The target is an AroM family protein from Gammaproteobacteria.

Target sequence: MSASLAILTIGIVPMQEVLPLLTEYIDEDNISHHSLLGKLSREEVMAEYAPEAGEDTILTLLNDNHLAHVSRRKVERDLQGVVEVLDNQGYDVIILMSTHVQTLVV

Starting nanobody (VHH) binder, numbered sequentially along its chain: QLQLVESGGGLVQAGGSLRLSCTASGLTRAMGWFRQGPGKEREFVALILSTPGLTDYADSVKGRFTISRDNAKNTLYLQMNSLKSEDTAVYYCAAGRKAPIRLFNFAYWGKGTRVTVSS

Predicted starting complex, target first:
């Protein structure tokens, strides 16, 4: 019997440092990783996730290795959708990870 | 109003392959394929998210069907391999709203394309 794990991140997280710790307990074939923003260009992220005036923001690392402020509301909305898909797929555990999580009022 | 037009359906022998296309005026965050067999309710086949590119499939088609999207061409695809007679159905392209309340609440639908798998 093997547990299954889905790892959900907002931006870039150093997965090469995290995965070895997890594979001591869970077969690597049973671990998946999904980054909401990690494969999008900065231009794509800002087109879809830029904060509107007065919105709370999340500070996250993008694939250009620089931080960006993105809309908390839009990110949380779209993370909820990913969780819904992963839940339907039957993962035993779903973990949300981020290197930086801050709420800012802009 | 989002417009979805399916194509690529037809008659194919069991074990064969088909690729369905759905041309859209624009793709949304969640795109999917559904099907309705004779005398049956419409059932989920596959979905794909724009980000993180996550896909999901009905158990009956896993390993045989592959959903993909081409955002530059506003086109959604369903590659169907190892077709079986039970895959006979009208296949519908579906899109979620741009600002969805729930991910699986598909609001826009094509008119469908018929796939018939003969034995």
């Amino acid at each position: 019997m093997s547990a299954s794990l889905a790892i959900l991140t907002i931006g870039i997280v150093p997965m090469q440092e995290v995965l070895p710790l997890l594979t001591e307990y869970i077969d690597e074939d049973n671990i998946s990783h999904h980054s909401l923003l990690g494969k999008l260009s900065r231009e794509e992220v800002m087109a879809e996730y830029a904060p509107e005036a007065g919105e709370d923001t999340i500070l996250t690392l993008l694939n250009d290795n620089h931080l960006a402020h993105v809309s908390r509301r839009k990110v949380e909305r779209d993370l909820q959708g990913v969780v819904e898909v992963l839940d339907n797929q039957g993962y035993d555990v779903i973990i949300l990870m981020s290197t930086h999580v801050q709420t800012l009022v802009v | 109003q989002l417009q979805l037009v399916e194509s690529g359906g037809g008659l194919v022998q069991a074990g064969g392959s088909l690729r369905l296309s759905c041309t859209a005026s624009g793709l949304t965050r969640a795109m999917g394929w559904f099907r309705q067999g004779p005398g049956k309710e419409r059932e989920f086949v596959a979905l794909i998210l724009s980000t993180p590119g996550l896909t999901d499939y009905a158990d009956s088609v896993k390993g045989r069907f592959t959903i993909s999207r081409d955002n530059a061409k506003n086109t959604l695809y369903l590659q169907m391999n190892s077709l079986k007679s039970e895959d006979t159905a009208v296949y519908y392209c579906a899109a979620g709203r741009k600002a969805p309340i729930r991910l699986f609440n598909f609001a826009y639908w094509g008119k469908g394309t018929r796939v018939t798998v003969s034995s």

All structures and binding effects described here were predicted by computation, and none was measured in an experiment.

The first trial made the mutation P52A in the starting design, where binder Pro52 lay against His34, Ser35, Leu36 and Val82 of the target. The mutation amounted to a large downgrade in predicted binding, and the starting design remained the current lead. The variant could not be placed reliably on the target. Alanine has less surface and more backbone freedom than proline, so the ring may have both fitted this patch and held its own loop in shape.

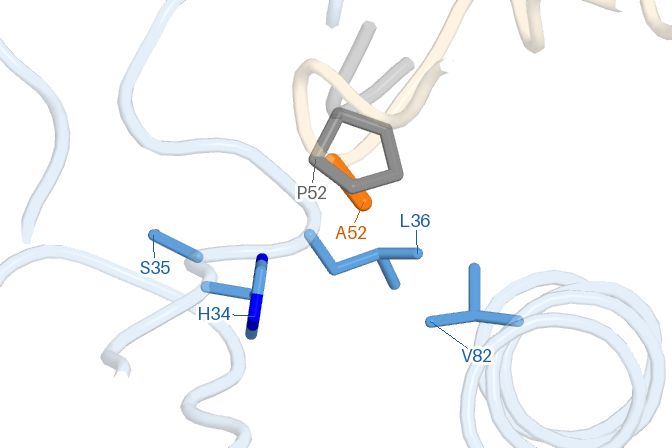
P52A, with the old side chain in gray, the new one in orange, and target residues His34, Ser35, Leu36 and Val82 in blue. These views use one predicted model apiece and draw its polar contacts as dashes; the description keeps to bonds found in a majority of the models.

The second trial, L54F, replaced a binder leucine that rested on Val85 and Leu86 of a target helix. With L54F, predicted binding weakened sharply, and the mutation was dropped. No dependable bound arrangement emerged. Both side chains are hydrophobic, which suggested a problem of shape: the broad, rigid ring may not have fitted where leucine did.

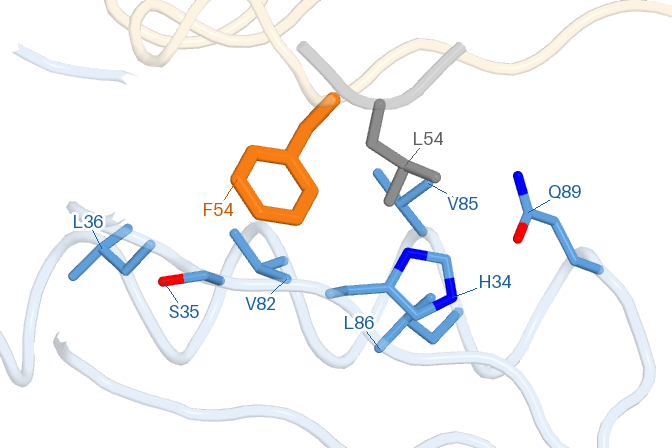
L54F among target residues including His34, Val82, Val85 and Leu86.

The third trial combined T51D/L54F. Besides changing Leu54, it replaced binder Thr51, which hydrogen-bonded to the backbone of target Leu36 and touched Leu36, Leu40 and Tyr49. Modelled target engagement was greatly reduced relative to the current lead, which was retained. Again the binder's placement was uncertain. A charged aspartate would plausibly be unwelcome between leucines, but L54F alone had been damaging enough to account for the result.

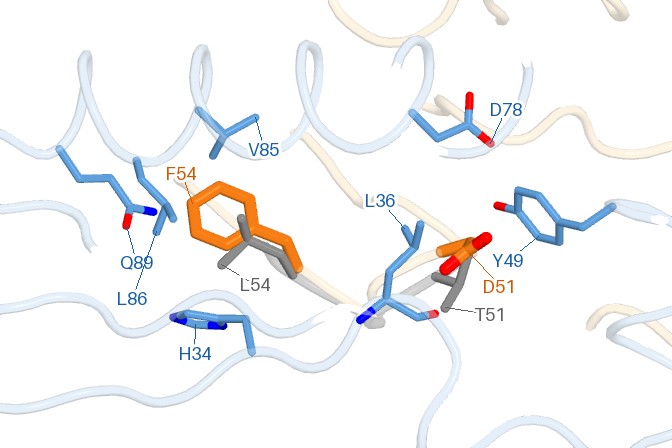
T51D/L54F superimposed on the earlier design's pose, near target Leu36, Tyr49, Val85 and Leu86.

In the fourth trial, F104Y added a hydroxyl to a binder ring that contacted target Val85 and Asn88. When placed in the current lead, it shifted predicted binding favorably, and it was carried forward. Tyr104 still lay against target Asn88 and now also formed a hydrogen bond with it. The gain probably came from giving the asparagine's amide a polar partner while preserving the aromatic surface.

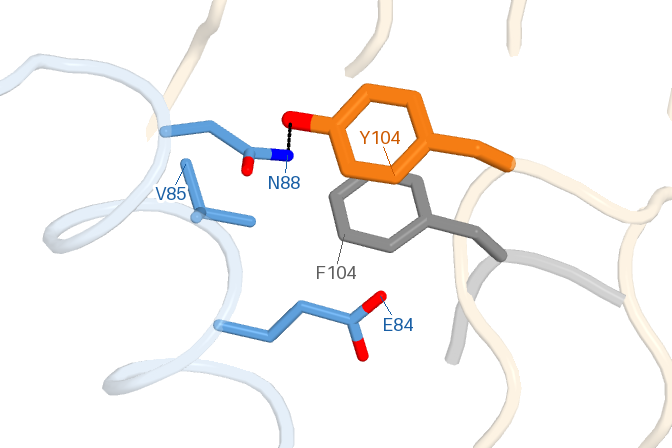
F104Y beside target Glu84, Val85 and Asn88.

The fifth trial was R29K/P52Q. Binder Arg29 met target Asp78 through packing, a salt bridge and a hydrogen bond to its backbone, while binder Pro52 touched target His34 and Val82. The pair was a large downgrade in computed binding and was discarded. Lys29 formed salt bridges with target Glu48 and Asp78 and a hydrogen bond with Tyr49, but approached the positively charged Arg77. Gln52 bonded to the backbone of target Leu36, and binder Thr51 lost its own bond there. The new polar contacts may have been poor compensation for the proline, although the two mutations were not separated.

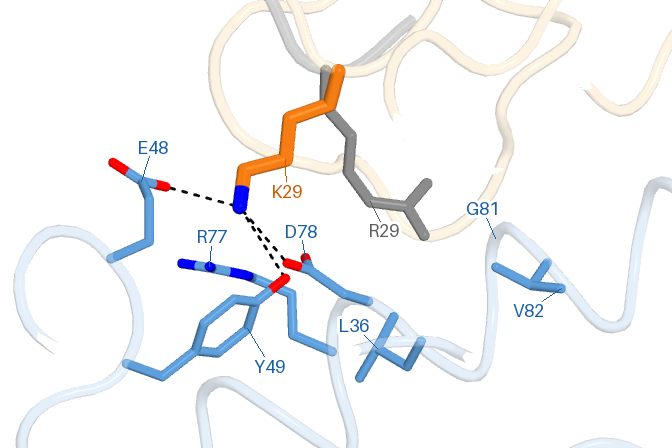
R29K with target residues including Glu48, Tyr49, Arg77 and Asp78.

The sixth trial, D56S, shortened a binder aspartate that touched target Val85 and Gln89 and hydrogen-bonded to the latter. With D56S, expected binding fell steeply, so Asp56 stayed. Serine only grazed target Val85, Asn88 and Gln89, and binder Leu103 lost contact with target Gly81. The smaller side chain apparently lacked the reach to engage this end of the helix.

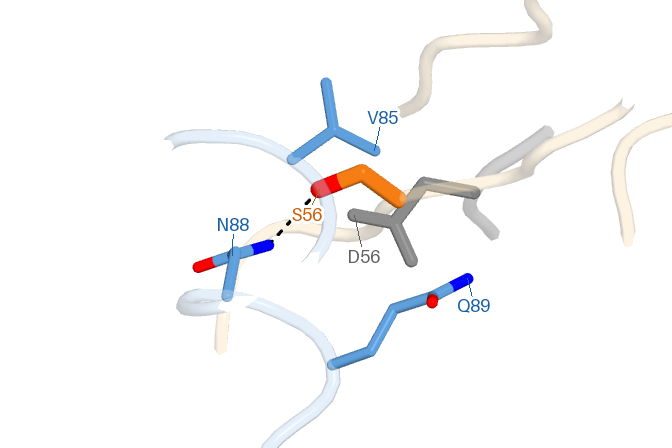
D56S facing target Val85, Asn88 and Gln89.

The seventh trial, R29Q/S50W, replaced the binder arginine paired with target Asp78 and a serine that had no lasting contact with the target. Predicted engagement improved relative to the current lead, and both mutations joined F104Y. Gln29 remained against target Asp78 without a salt bridge, while Trp50 spread across target Leu40, Glu44 and Glu48. A large indole can cover both a leucine and the nonpolar stems of glutamates. That added surface was a likely source of the gain, though neither mutation was tested alone.

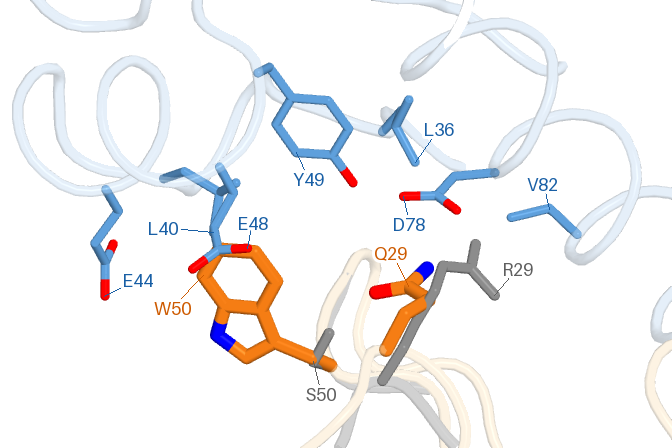
R29Q/S50W with target residues including Leu40, Glu44, Glu48 and Asp78.

The eighth trial, Q29K/T51R, changed the binder glutamine beside target Asp78 and the threonine beside target Leu36, Leu40 and Tyr49. Placed in the current lead, the pair shifted modelled binding unfavorably and was not kept. Lys29 made a salt bridge with target Asp78 but lay against the like-charged Arg77. Arg51 paired with target Glu44 and Glu48 and still touched Leu40, but gave up the bond to the Leu36 backbone. Binder Trp50 gained a hydrogen bond to target Glu48 while leaving Leu40 and Glu44. The added salt bridges seemed to be worth less than the close fit they displaced.

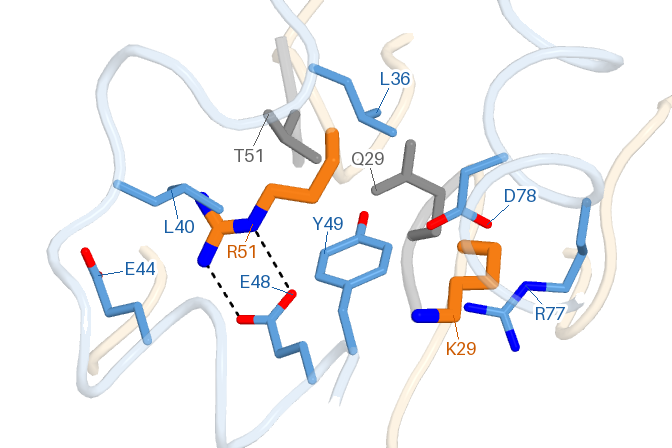
Q29K/T51R near target Leu36, Leu40, Glu44, Glu48, Arg77 and Asp78.

The ninth trial, L49V/L54F, altered two binder leucines, the first touching target Val82 and the second Val85 and Leu86. It proved a severe downgrade in predicted binding, and both leucines were retained. The modelled complex was too uncertain for its contacts to be read. Valine may have been too short to reach target Val82, but the simplest explanation was Phe54, which had accompanied the same outcome twice before.

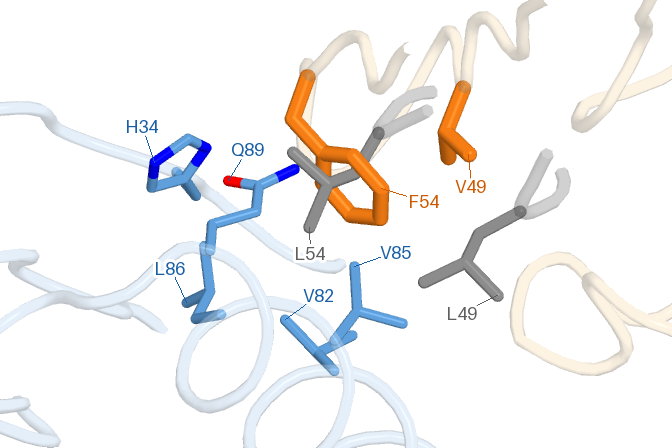
L49V/L54F beside target His34, Val82, Val85, Leu86 and Gln89.

The tenth trial was L47V/L54I. Binder Leu47 only brushed target Val85, whereas Leu54 sat against target Val85 and Leu86. With these mutations, computed binding held about steady, and the current lead was left unchanged. Val47 remained marginal. Ile54 kept the leucine's partners and added target His34 and Val82, while among other shifts binder Thr51 lost target Tyr49. Position 54 thus appeared to accept another aliphatic side chain of the same size, although a longer list of contacts brought no clear advantage.

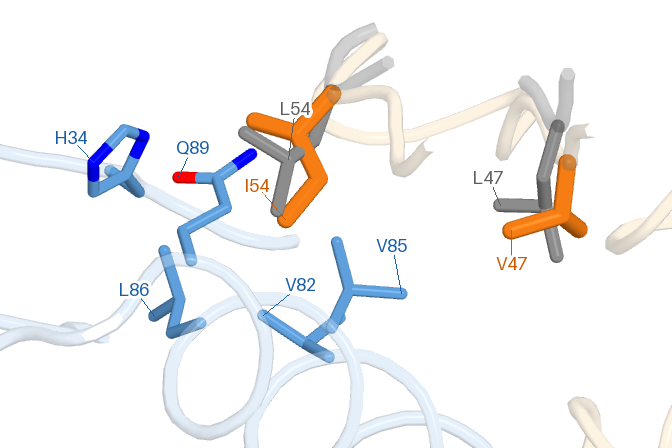
L47V/L54I with target His34, Val82, Val85, Leu86 and Gln89.

The eleventh trial, Q29R/T51S, returned to binder Gln29, next to target Asp78, and binder Thr51, bonded to the target's Leu36 backbone. Its predicted effect was reduced engagement relative to the current lead, and it was set aside. Arg29 formed salt bridges with target Glu48 and Asp78 but also lay against Arg77. Ser51 preserved the hydrogen bond and the contact with target Leu40, yet lost the packing with Leu36 and Tyr49. Loss of threonine's methyl group, repulsion between the arginines, or both could have been responsible.

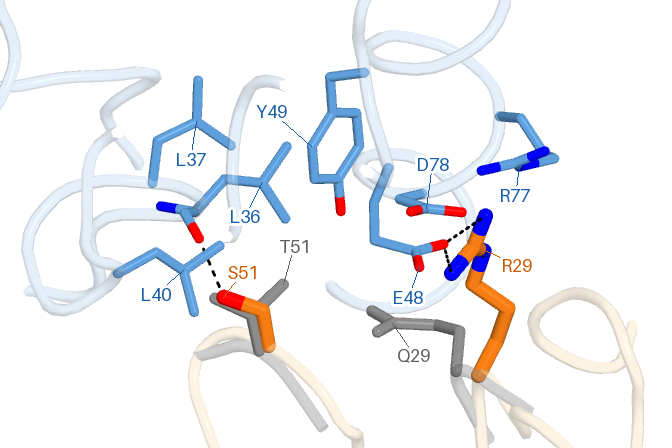
Q29R/T51S among target residues including Leu36, Leu40, Tyr49, Arg77 and Asp78.

The twelfth trial made D56Y/Y104G. Binder Asp56 now lay only lightly against target Val85, Asn88 and Gln89, while Tyr104 touched the first two and hydrogen-bonded to Asn88. Introduced into the current lead, the pair moved expected binding in an unfavorable direction and was dropped. Tyr56 settled against target Asn88 and Gln89, but Gly104 made no persistent contact. The ring gained at one position probably did not repay the ring and hydrogen bond lost at the other.

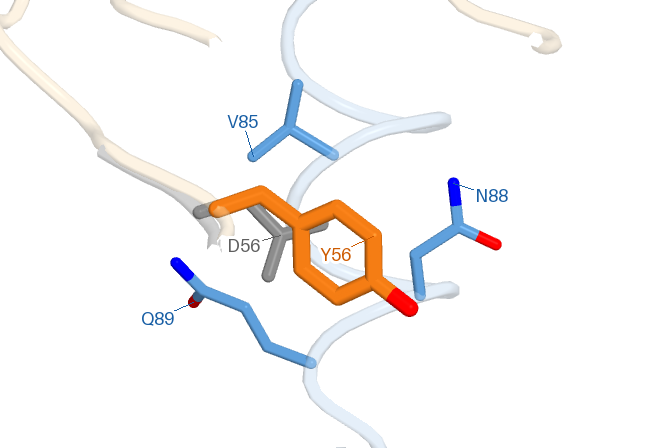
D56Y next to target Val85, Asn88 and Gln89.

The thirteenth trial, L49G/L103I, changed binder Leu49, which contacted target Val82, and binder Leu103, which by then had no regular partner. This was a major downgrade in modelled binding, and neither mutation was kept. No trustworthy placement of the binder was obtained. Glycine at 49 was the likelier cause, since it removed a hydrophobic contact and could loosen the backbone, but an effect of Ile103 could not be excluded.

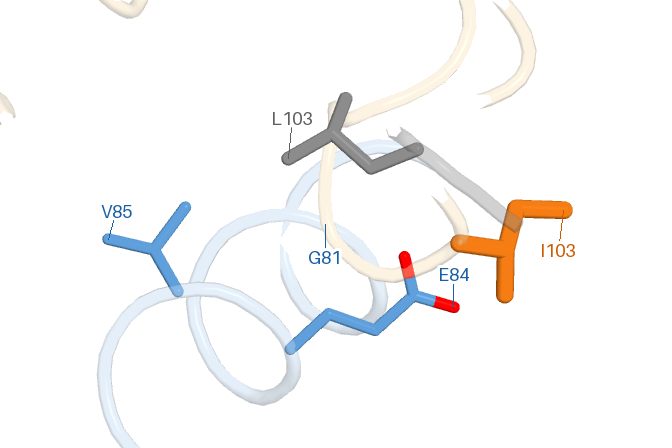
L103I overlaid on the earlier design's pose, with target Gly81, Glu84 and Val85.

The fourteenth trial, P52Y, replaced the binder proline, whose steady partner in the current lead was target Val82. With P52Y, predicted binding became much weaker, and proline stayed. Tyr52 touched target His34, Ser35, Leu36 and Val82 and hydrogen-bonded to His34. However, binder Trp50 lost target Leu40 and Glu44, and binder Gln29 moved from target Asp78 to Arg77. Together with the alanine and glutamine variants, this suggested that proline supported a loop shape on which other contacts depended.

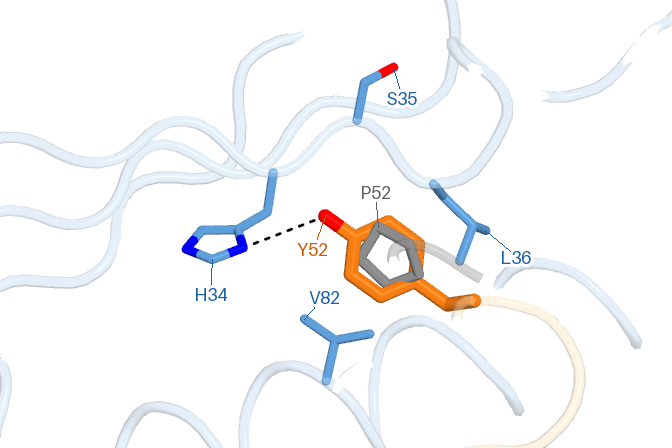
P52Y beside target His34, Ser35, Leu36 and Val82.

The fifteenth trial, T55Y, changed a binder residue whose backbone hydrogen-bonded to target Gln89. Computed engagement was greatly reduced relative to the current lead, so Thr55 was retained. Tyr55 made the same backbone bond, and the contacts offered no explanation for the loss.

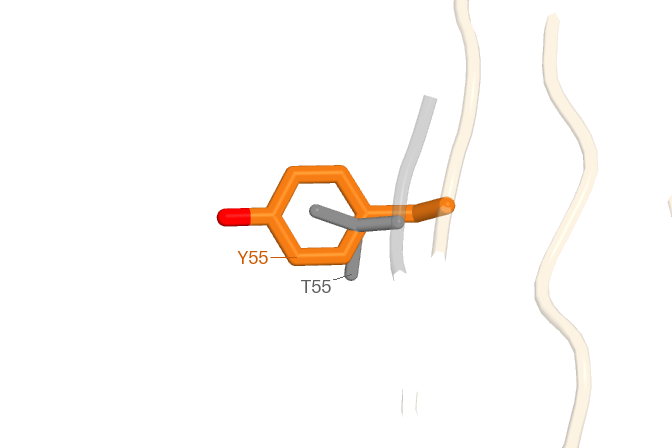
T55Y, with no target residue near enough to be drawn.

The sixteenth trial, I101P/L103A, replaced two binder residues that had no consistent contact with the target. When placed in the current lead, the pair shifted predicted binding favorably, and both mutations were carried forward. Pro101 only skimmed target Arg77, but Ala103 lay against target Gly81 and Glu84 and bonded to Glu84 through its own backbone. Binder Arg102 also regained a salt bridge with that glutamate. The smaller side chain may have let the loop approach the helix where glycine left room, and proline may have steadied it, but their separate contributions were unknown.

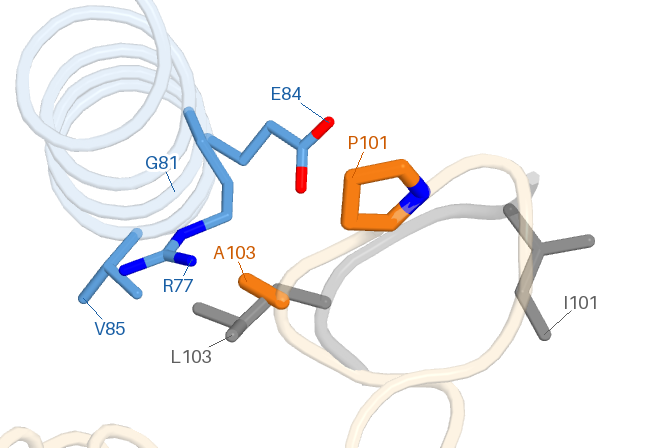
I101P/L103A along target Arg77, Gly81, Glu84 and Val85.

The seventeenth trial, R102N/Y104T, changed the binder arginine paired with target Glu84 and the tyrosine lying on target Val85 and Asn88. It represented a downgrade in expected binding and was not adopted. Asn102 made a backbone hydrogen bond to target Glu84, and binder Arg97 took over the salt bridge, but Thr104 found no stable partner. As with glycine at 104, loss of the ring was a plausible cause, possibly compounded by the loss of Arg102.

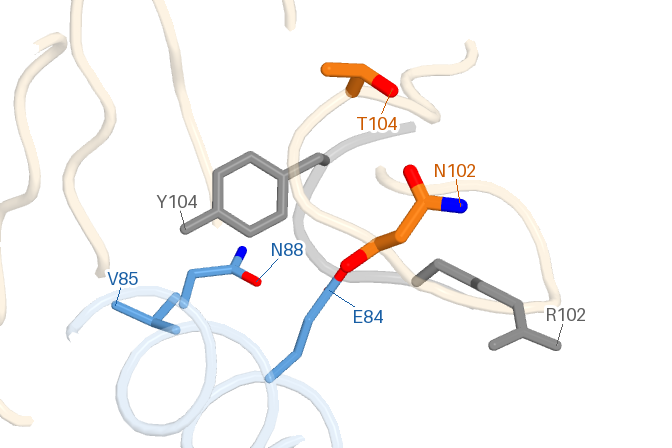
R102N/Y104T near target Glu84, Val85 and Asn88.

The best design overall came from the sixteenth trial and carried R29Q/S50W/I101P/L103A/F104Y. Its predicted binding was far better than that of the starting design, and its interface was modelled with confidence.

Final sequence: QLQLVESGGGLVQAGGSLRLSCTASGLTQAMGWFRQGPGKEREFVALILWTPGLTDYADSVKGRFTISRDNAKNTLYLQMNSLKSEDTAVYYCAAGRKAPPRAYNFAYWGKGTRVTVSS

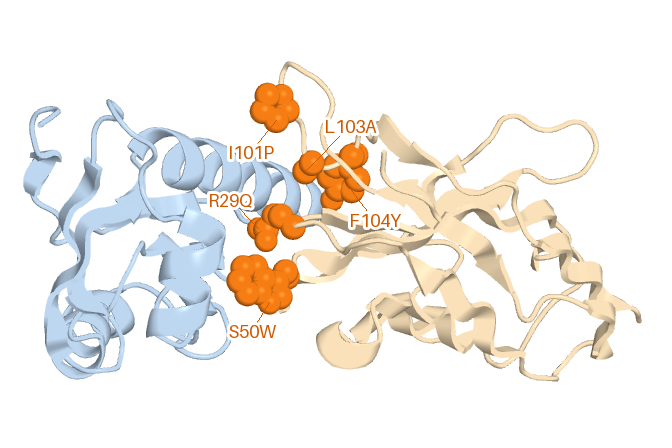
The whole final complex, with the target in pale blue, the binder in pale orange, and side chains that differ from the start as orange spheres.

For this target, the predictions favored a closely fitted, largely nonpolar stretch at binder positions 49 to 54. Leu49 and Leu54 covered target Val82, Val85 and Leu86, with isoleucine apparently tolerated at 54. Thr51 combined packing with a bond to the target's Leu36 backbone, and Pro52 outperformed every replacement tried. Just beyond, Thr55 and Asp56 were best left in place near target Gln89. A broad Trp50 over target Leu40, Glu44 and Glu48 was favored together with a neutral Gln29 beside target Asp78. In the binder's other main contact loop, the preferred combination was Pro101 with a small Ala103 over target Gly81, a positive Arg102 for target Glu84, and Tyr104 offering both ring and hydroxyl to target Asn88.

The predictions disfavored replacing Pro52, or placing phenylalanine at 54, tyrosine at 55 or serine at 56. On the less direct evidence of paired mutations, they also disfavored charge at 51 and small side chains at 49 or 104. Extra salt bridges and hydrogen bonds did not improve modelled binding when they came at the expense of the fit around Trp50, Thr51 and Pro52.